User: The target here is a DUF6913 domain-containing protein from Flavobacterium, and the sequence shown may be just one domain of it. The binder is a 67-residue minibinder.
Target sequence: MFLNYFKNLLLKYTLRNKWQDVSSLSGTNAICSVGLLIDETNFFEKEQLIKELISNGLSANSVSILVYRETIDKKEVYSQYTFNSSILDWKGTIGDAVVTEFIQTEFDLLVSYYEIEKAILLLITNNSKAKFKVGLSSIDKRFNHLTITTRISNYSIFAHELFKYLKILNKIEL
Starting binder sequence: MIKKQIFLPGNYIAHIEADPETGRVTITFEDLDTDEIKVKLNILELTYDAEDDSYYVYIGDKKYKIQ

Folding the sequences together gives this model.
């Protein structure tokens, strides 16, 4: 009885001292900088997703985009920076300067648009310095603050739900 | 484990599950217009107020008492 009471008091004190107030993350301004990480292996409507996000309120100039493909054709010109698992060594270290800079950027929002857990994608999402992380519900909940349940092909539903709940969470102005 | 339902403006219900031992909070949002649950918030943000011995969760800028 007494030992359990004392243990509960210590836990409550530790929790209060260890947590950051979510309201401090919302500040006075909404989302100004956005990272977008897309797996294009089985998703071919990347440009439409980008358009949906911009139409809902993101500035095209404020979005940084990385695209994952399993196979990179060295002769092909890609519209966004494109990478595969070859940038990840056996120790779990990323050896790509562009991807490393993306991880170190404190985006207001990171959108991790992939539905399959791949080591390089999980590592980028996990190590990102982004203030708020959003992804699909098929990905382990520990990687994102917000998860949206939809198929990767349903980018319009994803964008609609994302902005609806960003407003509810006071991350964007109405 | 604390479980609480909070009605939100715009016809939503927040289904809150909080663990006082870990401080982990999960919120599942139900849209009452569509009867759909599509969105989950996974946060580590259980706030304890020693003066009233109560637990709170923030949703946006607003604080909600859950126990």
């Amino acid at each position: 009885m007494f030992l359990n009471y004392f243990k509960n008091l210590l836990l409550k004190y530790t929790l209060r001292n260890k947590w950051q107030d979510v309201s401090s993350l919302s500040g006075t301004n909404a989302i100004c900088s956005v990272g977008l990480l897309i797996d294009e292996t089985n998703f071919f409507e990347k440009e439409q997703l980008i358009k949906e996000l911009i139409s809902n309120g993101l500035s095209a100039n404020s979005v940084s985009i990385l695209v994952y493909r399993e196979t990179i054709d060295k002769k092909e010109v890609y519209s966004q920076y494109t990478f595969n698992s070859s940038i990840l060594d056996w120790k779990g270290t990323i050896g790509d300067a562009v991807v490393t800079e993306f991880i170190q950027t404190e985006f207001d929002l990171l959108v991790s648009y992939y539905e399959i857990e791949k080591a390089i994608l999980l590592l980028i999402t996990n190590n990102s310095k982004a203030k708020f992380k959003v992804g699909l519900s098929s990905i382990d909940k520990r990687f994102n603050h917000l998860t949206i349940t939809t198929r990767i092909s349903n980018y319009s539903i994803f964008a609609h739900e994302l902005f609806k709940y960003l407003k509810i969470l006071n991350k964007i102005e109405l | 484990m604390i479980k609480k339902q909070i009605f939100l403006p715009g016809n939503y219900i927040a289904h809150i599950e909080a663990d006082p031992e870990t401080g982990r909070v999960t919120i599942t949002f139900e849209d009452l217009d569509t009867d759909e649950i599509k969105v989950k918030l996974n946060i580590l943000e259980l706030t304890y107020d020693a003066e009233d011995d109560s637990y709170y969760v923030y949703i946006g800028d607003k604080k909600y008492k859950i126990q």
What does the target site look like, and how does the starting design sit on it?

Advisor: The site combines a strand edge (F132 and L146 to I148), helix residues including E161, K164, Y165 and L169, and loop residues such as W19, Q20, H145 and T149. It is greasy in places, with several lysines around it. The binder lays strand 4 along that edge: its K38, K40 and N42 make backbone hydrogen bonds with target T149, T147 and H145. Between them, binder V39 packs on target L146 and Y165, and L41 on F132, L146 and L169. Binder Y12 and F29 pack against the helix, D31 forms a salt bridge with K164, and D61 hydrogen-bonds to N170. All of this, structures and binding outcomes alike, is computed from models of the two proteins together; none of it is measured.

User: Take L46H/T47I first, at the end of strand 4 and the start of strand 5. Would it strengthen how the binder grips the target?

Advisor: No, predicted binding stays roughly where it was, so the starting design remains the best design so far. Neither binder position has a steady target contact before or after the edits. That probably explains the small effect: the side chains change character, but away from the interface.

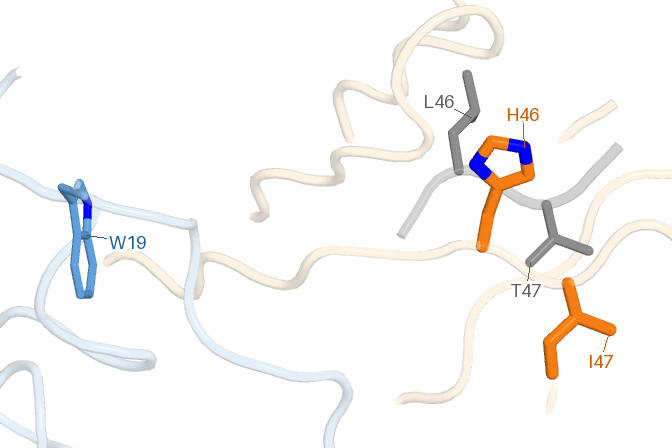
L46H/T47I in close-up, with the old side chains in grey, the new ones in orange and target residue W19 in blue. Dashes in these pictures mark polar contacts in a single prediction; the discussion ignores those that don't recur across predictions.

User: Is binding lost with V39R/E45I, which changes the middle of strand 4 and the loop after it?

Advisor: Yes, the variant is predicted to bind far worse, and it is set aside. In the best design so far, V39 packs on target L146 and Y165, while E45 only grazes W19. With both edits, the model no longer settles on a reliable placement, so no new contacts can be read. A likely reason is that a large, charged arginine suits a greasy pocket poorly, though the pair doesn't separate V39R from E45I.

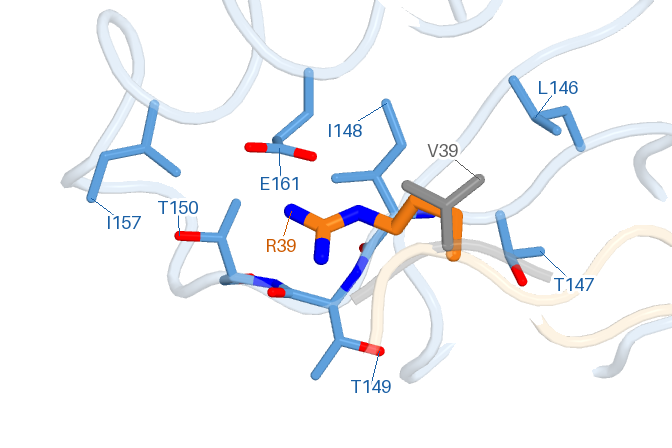
V39R laid onto the earlier design's pose, with target residues L146, T147, I148, T149, T150, I157 and E161.

User: Does D31N, in strand 3, compromise binding relative to the best design so far?

Advisor: Yes, it is predicted to compromise it, and D31 stays. Before the edit, the aspartate forms a salt bridge with target K164. Asparagine is nearly the same size but carries no charge, so it can't keep that salt bridge, which probably accounts for the loss. The variant's pose is too uncertain to say what N31 touches instead.

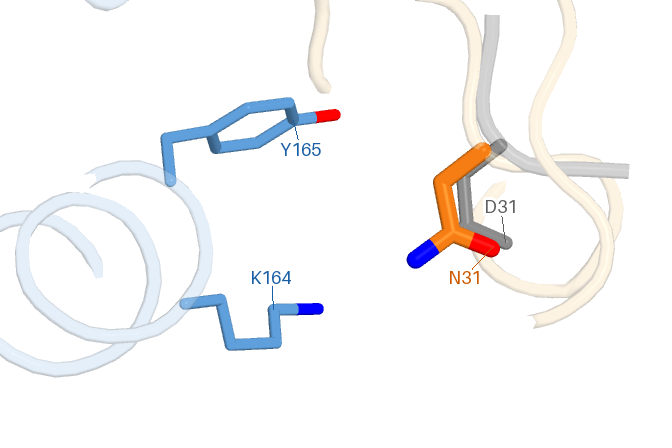
D31N in close-up, with target residues K164 and Y165.

User: Could you say whether V39K/K40R, two neighbours in strand 4, is a favourable change for binding the target?

Advisor: Unfavourable, and by a wide margin in the predictions, so neither edit is kept. V39 starts out packed on target L146 and Y165, and K40 shares a backbone hydrogen bond with T147. The variant has no dependable pose in which to look for either contact. As an inference, lysine's charge is a poor replacement for valine against greasy neighbours; what K40R contributes can't be isolated.

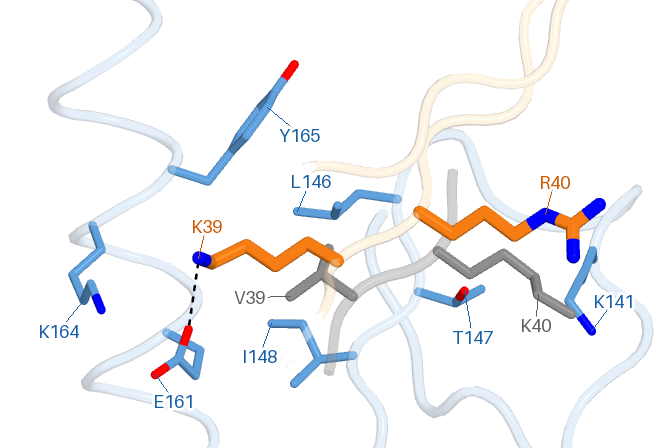
V39K/K40R in close-up, with target residues K141, L146, T147, I148, E161, K164 and Y165.

User: Would R24N/K40Q, one edit in strand 3 and one in strand 4, strengthen how the binder grips the target?

Advisor: Yes, the predicted gain is large, and the variant becomes the best design so far. R24 has no steady contact, and N24 only brushes target K18. Q40 keeps the backbone hydrogen bond with T147 that K40 had. The whole pose shifts, however: binder I37 now packs on target I157 and E161, V39 adds I148, and K38 gives up E161. Both edits remove a positive charge from a surface facing target lysines, which may ease repulsion, but the credit can't be divided between them.

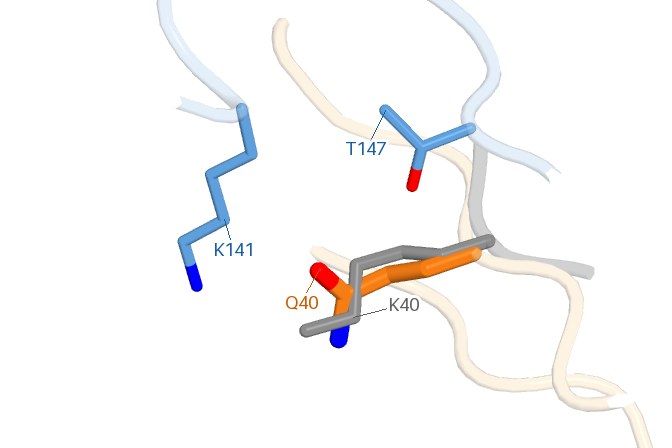
K40Q in close-up, with target residues K141 and T147.

User: Is binding lost with D35P, in the loop between strands 3 and 4?

Advisor: No, it's gained: the variant is predicted to bind better and is carried forward. Position 35 touches nothing steadily on the target, either as aspartate or as proline. The one listed change is a loss, with binder I37 no longer packing on target I157. The contacts therefore don't explain the improvement.

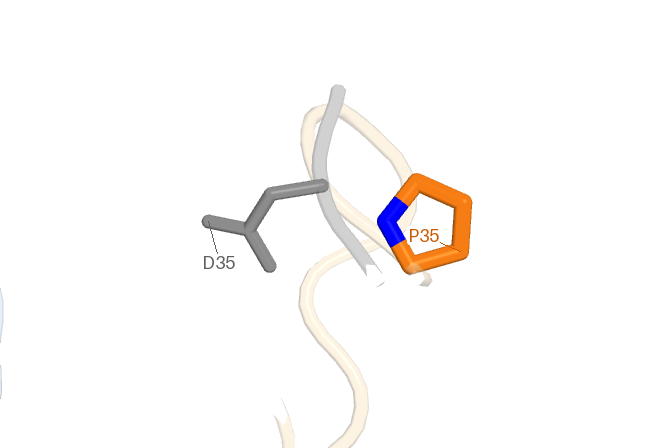
D35P in close-up, with the old binder laid onto the new pose and no target residue close enough to be drawn.

User: Does Q40E/N42P, in strand 4, compromise binding relative to the best design so far?

Advisor: Yes, severely, according to the prediction, and both edits are dropped. E40 keeps the backbone hydrogen bond with target T147 and adds a salt bridge with K141. P42 still packs on K141 but loses N42's backbone hydrogen bond with H145, and binder L41 comes away from F132 and H145. New contacts from I43 to R142 and from D61 to N170 don't make up for this. Proline is a poor fit for backbone hydrogen bonding in a strand, so N42P may be the costly half, but the pair leaves that open.

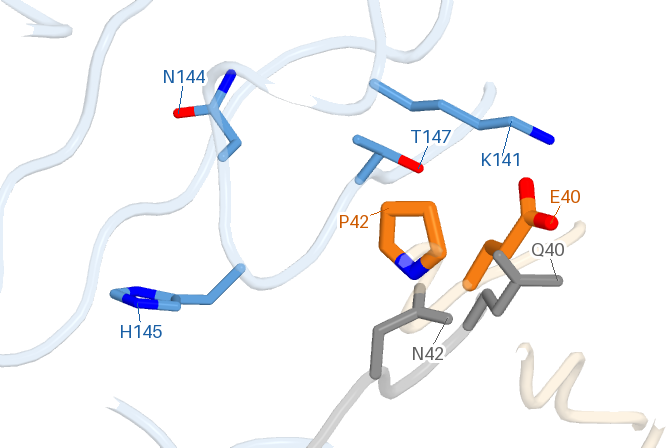
Q40E/N42P in close-up, with target residues K141, N144, H145 and T147.

User: Could you say whether K38R/N42D, at the start and middle of the same strand region, is a favourable change for binding the target?

Advisor: Unfavourable: predicted binding is worse, so K38 and N42 remain. R38 keeps both of K38's backbone hydrogen bonds with target T149. D42 keeps the one with H145, but exchanges packing on K141 for a salt bridge with R16. Binder T26 gains a hydrogen bond to K141, while L41 loses H145. With contacts both won and lost, the list doesn't settle why the variant falls behind.

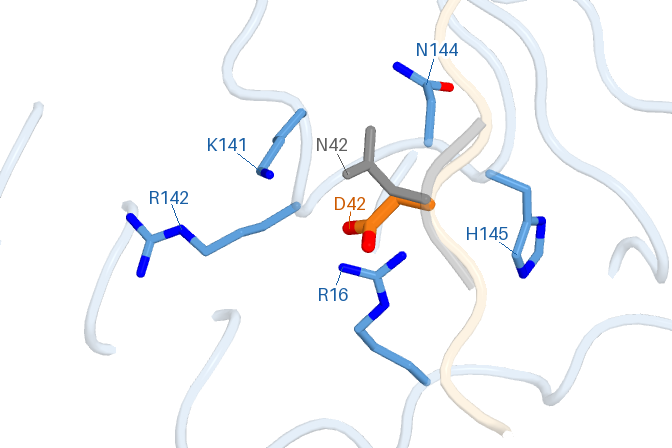
N42D in close-up, with target residues R16, K141, R142, N144 and H145.

User: Would L44N, near the end of strand 4, strengthen how the binder grips the target?

Advisor: Yes, it is predicted to strengthen binding, and it joins the best design so far. L44 hardly touches target W19. N44 packs on W19 and also forms a backbone hydrogen bond with Q20. Since this is a single edit, the gain belongs to it, and the extra contacts are a plausible reason.

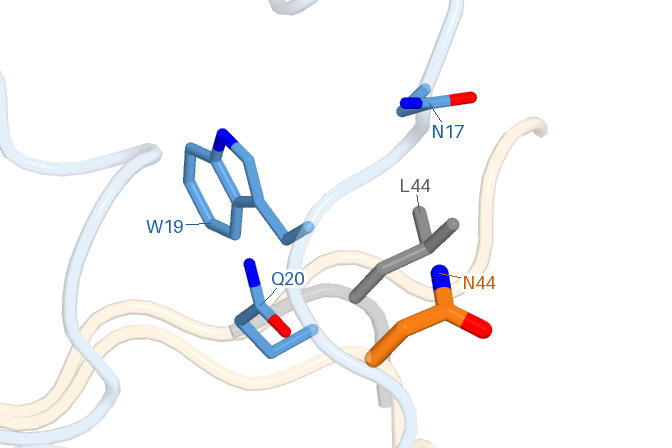
L44N in close-up, with target residues N17, W19 and Q20.

User: Is binding lost with K38I, in the loop leading into strand 4?

Advisor: No, it's preserved in the predictions, at about the same level, and K38 is retained. The backbone hydrogen bonds with target T149 are there before and after. They come from the binder's backbone, which may be why swapping a charged side chain for a greasy one matters so little.

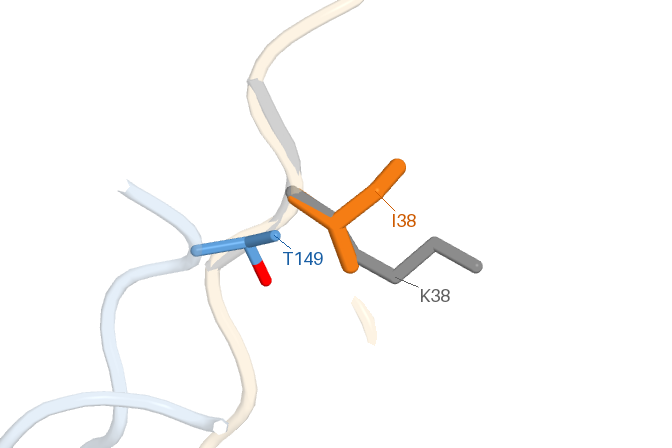
K38I in close-up, with target residue T149.

User: Does K38G/L41A, which trims two side chains in this region, compromise binding relative to the best design so far?

Advisor: Yes, the variant is predicted to bind worse and goes no further. G38 holds on to the backbone hydrogen bonds with target T149. L41 packs on F132, H145, L146 and L169, whereas A41 only grazes H145 and L146; a new hydrogen bond from D61 to N170 doesn't compensate. Alanine is probably too small to fill leucine's place, although K38G hasn't been separated from it.

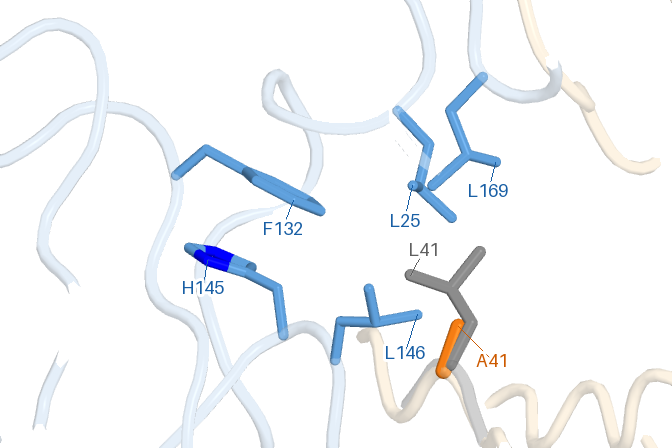
L41A in close-up, with target residues L25, F132, H145, L146 and L169.

User: Could you say whether D61S, in a loop at the edge of the interface, is a favourable change for binding the target?

Advisor: Neutral, neither favourable nor harmful as predicted, so D61 stays. Aspartate and serine both make only slight contact with target N170. Binder N44 picks up packing on K18, with no clear benefit. The charge at position 61 seems to count for little here.

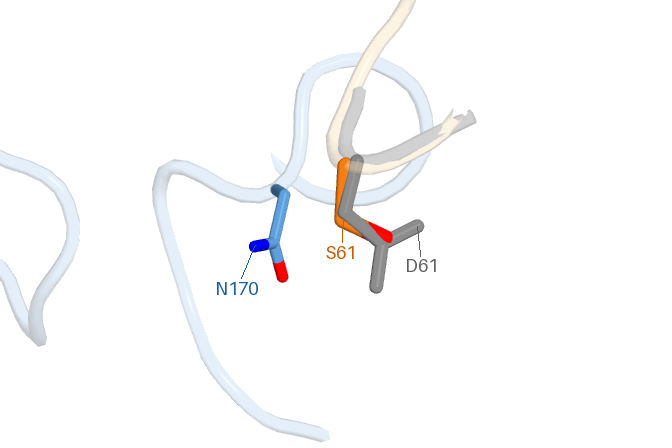
D61S in close-up, with target residue N170.

User: Would Y12F, in strand 2, strengthen how the binder grips the target?

Advisor: No, predicted binding stays about level, and Y12 is kept. Tyrosine and phenylalanine pack on the same target residues, K164, Y165 and I168. The aromatic ring they share probably does the work, with little need for tyrosine's hydroxyl.

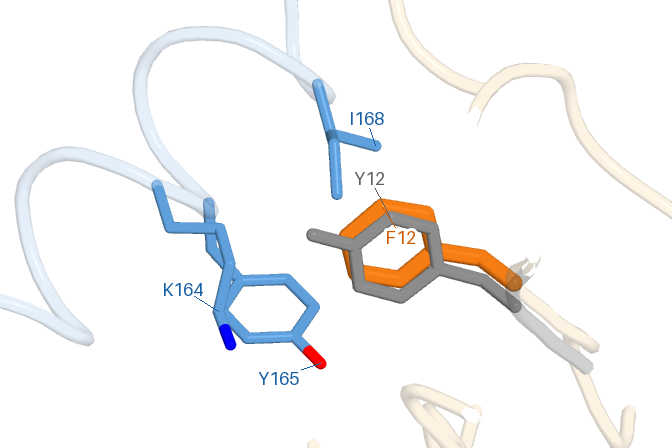
Y12F in close-up, with target residues K164, Y165 and I168.

User: Is binding lost with I37L, in the loop before strand 4?

Advisor: No, it's expected to hold at about the same level, and I37 remains. I37 packs on target E161; L37 does too, and also reaches I157. The two side chains are alike in size and greasiness, which fits the small effect.

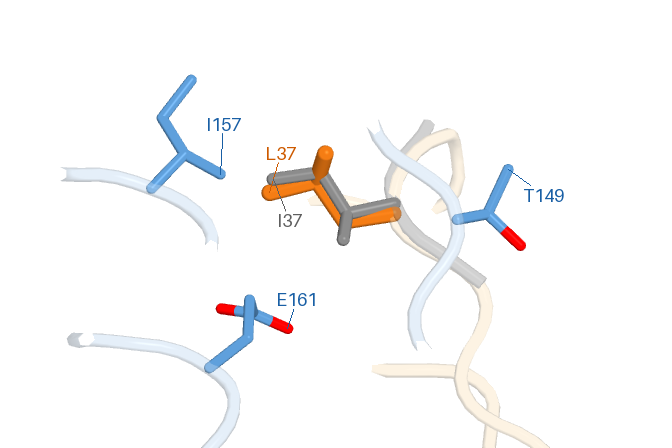
I37L in close-up, with target residues T149, I157 and E161.

User: Does D61N compromise binding relative to the best design so far?

Advisor: No, it roughly matches it in the predictions, and D61 is left in place. D61 barely meets target N170, while N61 packs on it. As with D61S, losing the negative charge makes little difference, and the closer contact brings no clear gain.

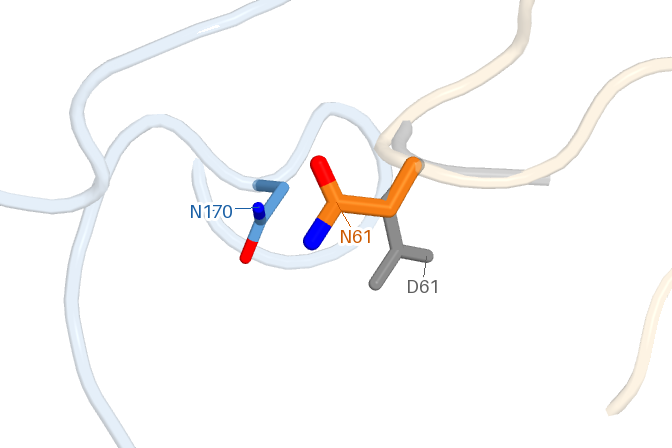
D61N in close-up, with target residue N170.

User: Could you say whether I43H, in strand 4, is a favourable change for binding the target?

Advisor: Neutral: the predicted binding is about the same, so I43 stays. I43 packs on target V22, and H43 packs on both V22 and L25. Histidine's ring can evidently still rest against these greasy residues in the model, which may be why the edit is tolerated.

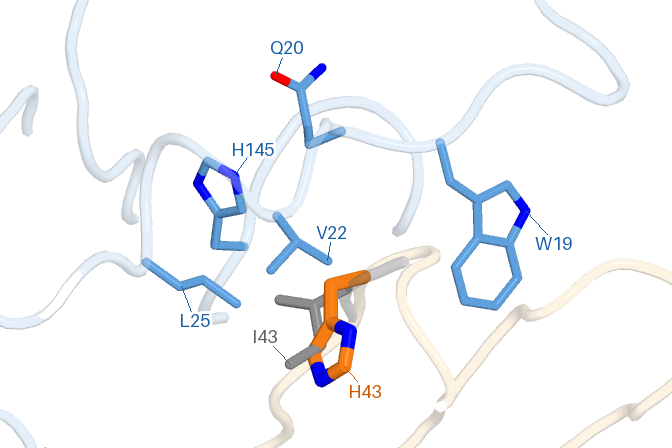
I43H in close-up, with target residues W19, Q20, V22, L25 and H145.

User: Would F29Q/I43K, in strands 3 and 4, strengthen how the binder grips the target?

Advisor: No, it is predicted to weaken the grip greatly, and neither edit is adopted. F29 packs on target Y165; Q29 still does, and adds hydrogen bonds to K164 and Y165. K43 exchanges V22 for L25. Elsewhere, binder D31 loses its salt bridge with K164, Y12 loses Y165 and L41 loses H145, outweighing new packing by L8, I37 and V39. Replacing an aromatic ring with a polar chain may disturb this patch, but I43K could share the blame.

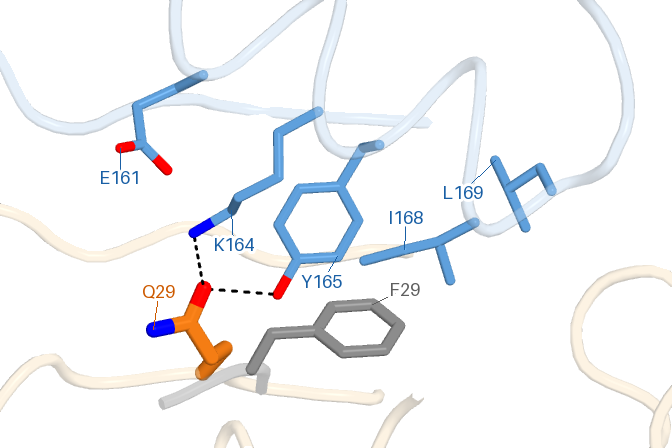
F29Q in close-up, with target residues E161, K164, Y165, I168 and L169.

User: Is binding lost with F29W/D31E, both in strand 3?

Advisor: Yes, binding is predicted to decline, and F29 and D31 both stay. W29 packs on target Y165 and adds L169, while E31 keeps the salt bridge with K164. On paper nothing is lost, so the contacts don't explain the result. Both new side chains are larger, and the space may not suit them, but that is only a guess.

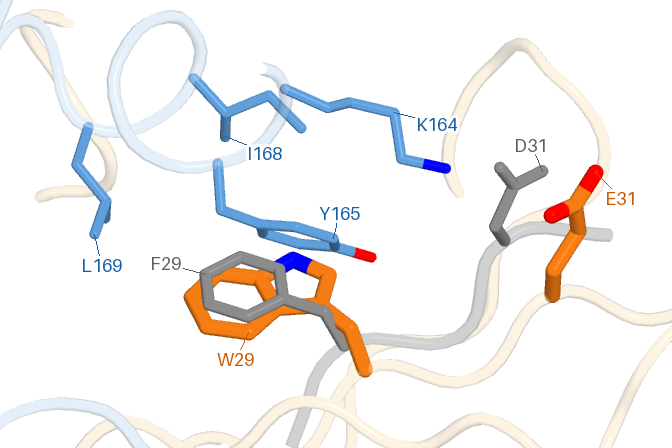
F29W/D31E in close-up, with target residues K164, Y165, I168 and L169.

User: Which design stands as the overall best, then?

Advisor: It is the starting design with R24N, D35P, K40Q and L44N, and it is predicted to bind far better than the start.
Final binder sequence: MIKKQIFLPGNYIAHIEADPETGNVTITFEDLDTPEIKVQLNINELTYDAEDDSYYVYIGDKKYKIQ

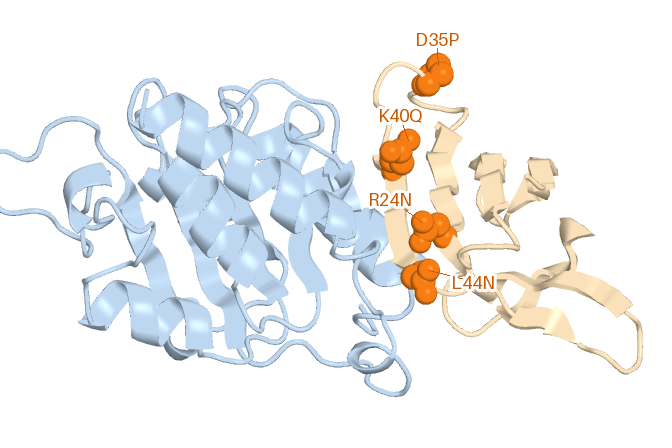
The whole final complex, with the target in pale blue, the binder in pale orange and the side chains that differ from the start as orange spheres.

User: What does this target want from a binder?

Advisor: The predictions favour a strand laid along the target's edge, with backbone hydrogen bonds to Q20, H145, T147 and T149. Within it, position 39 should be greasy, to pack on L146, I148 and Y165; both variants that put a positive charge there fare far worse, though each carries a second edit. Position 41 seems to need a large greasy side chain, since alanine loses ground, again in a pair. At 42, asparagine is the safe choice: proline and aspartate both appear in losing pairs, and proline also costs a backbone hydrogen bond.

Against the helix, position 31 wants a negative charge facing K164. D31N shows that by itself, and aspartate is a safer choice than glutamate, which was tried only alongside F29W. Position 29 does best as phenylalanine, with both alternatives tested in pairs. Position 12 wants an aromatic ring, and either tyrosine or phenylalanine serves.

Asparagine at 44 is a clear gain beside W19 and Q20. Asparagine at 24 and glutamine at 40 help as a pair, and proline at 35 helps for reasons the contacts don't show. Positions 37, 38 and 61 tolerate the single swaps tried, so they offer room for other needs. Position 43 accepts histidine, but lysine there appears only in a losing pair. Above all, avoid placing positive charge against the greasy patch, giving up the salt bridge to K164, or interrupting the strand's backbone pairing.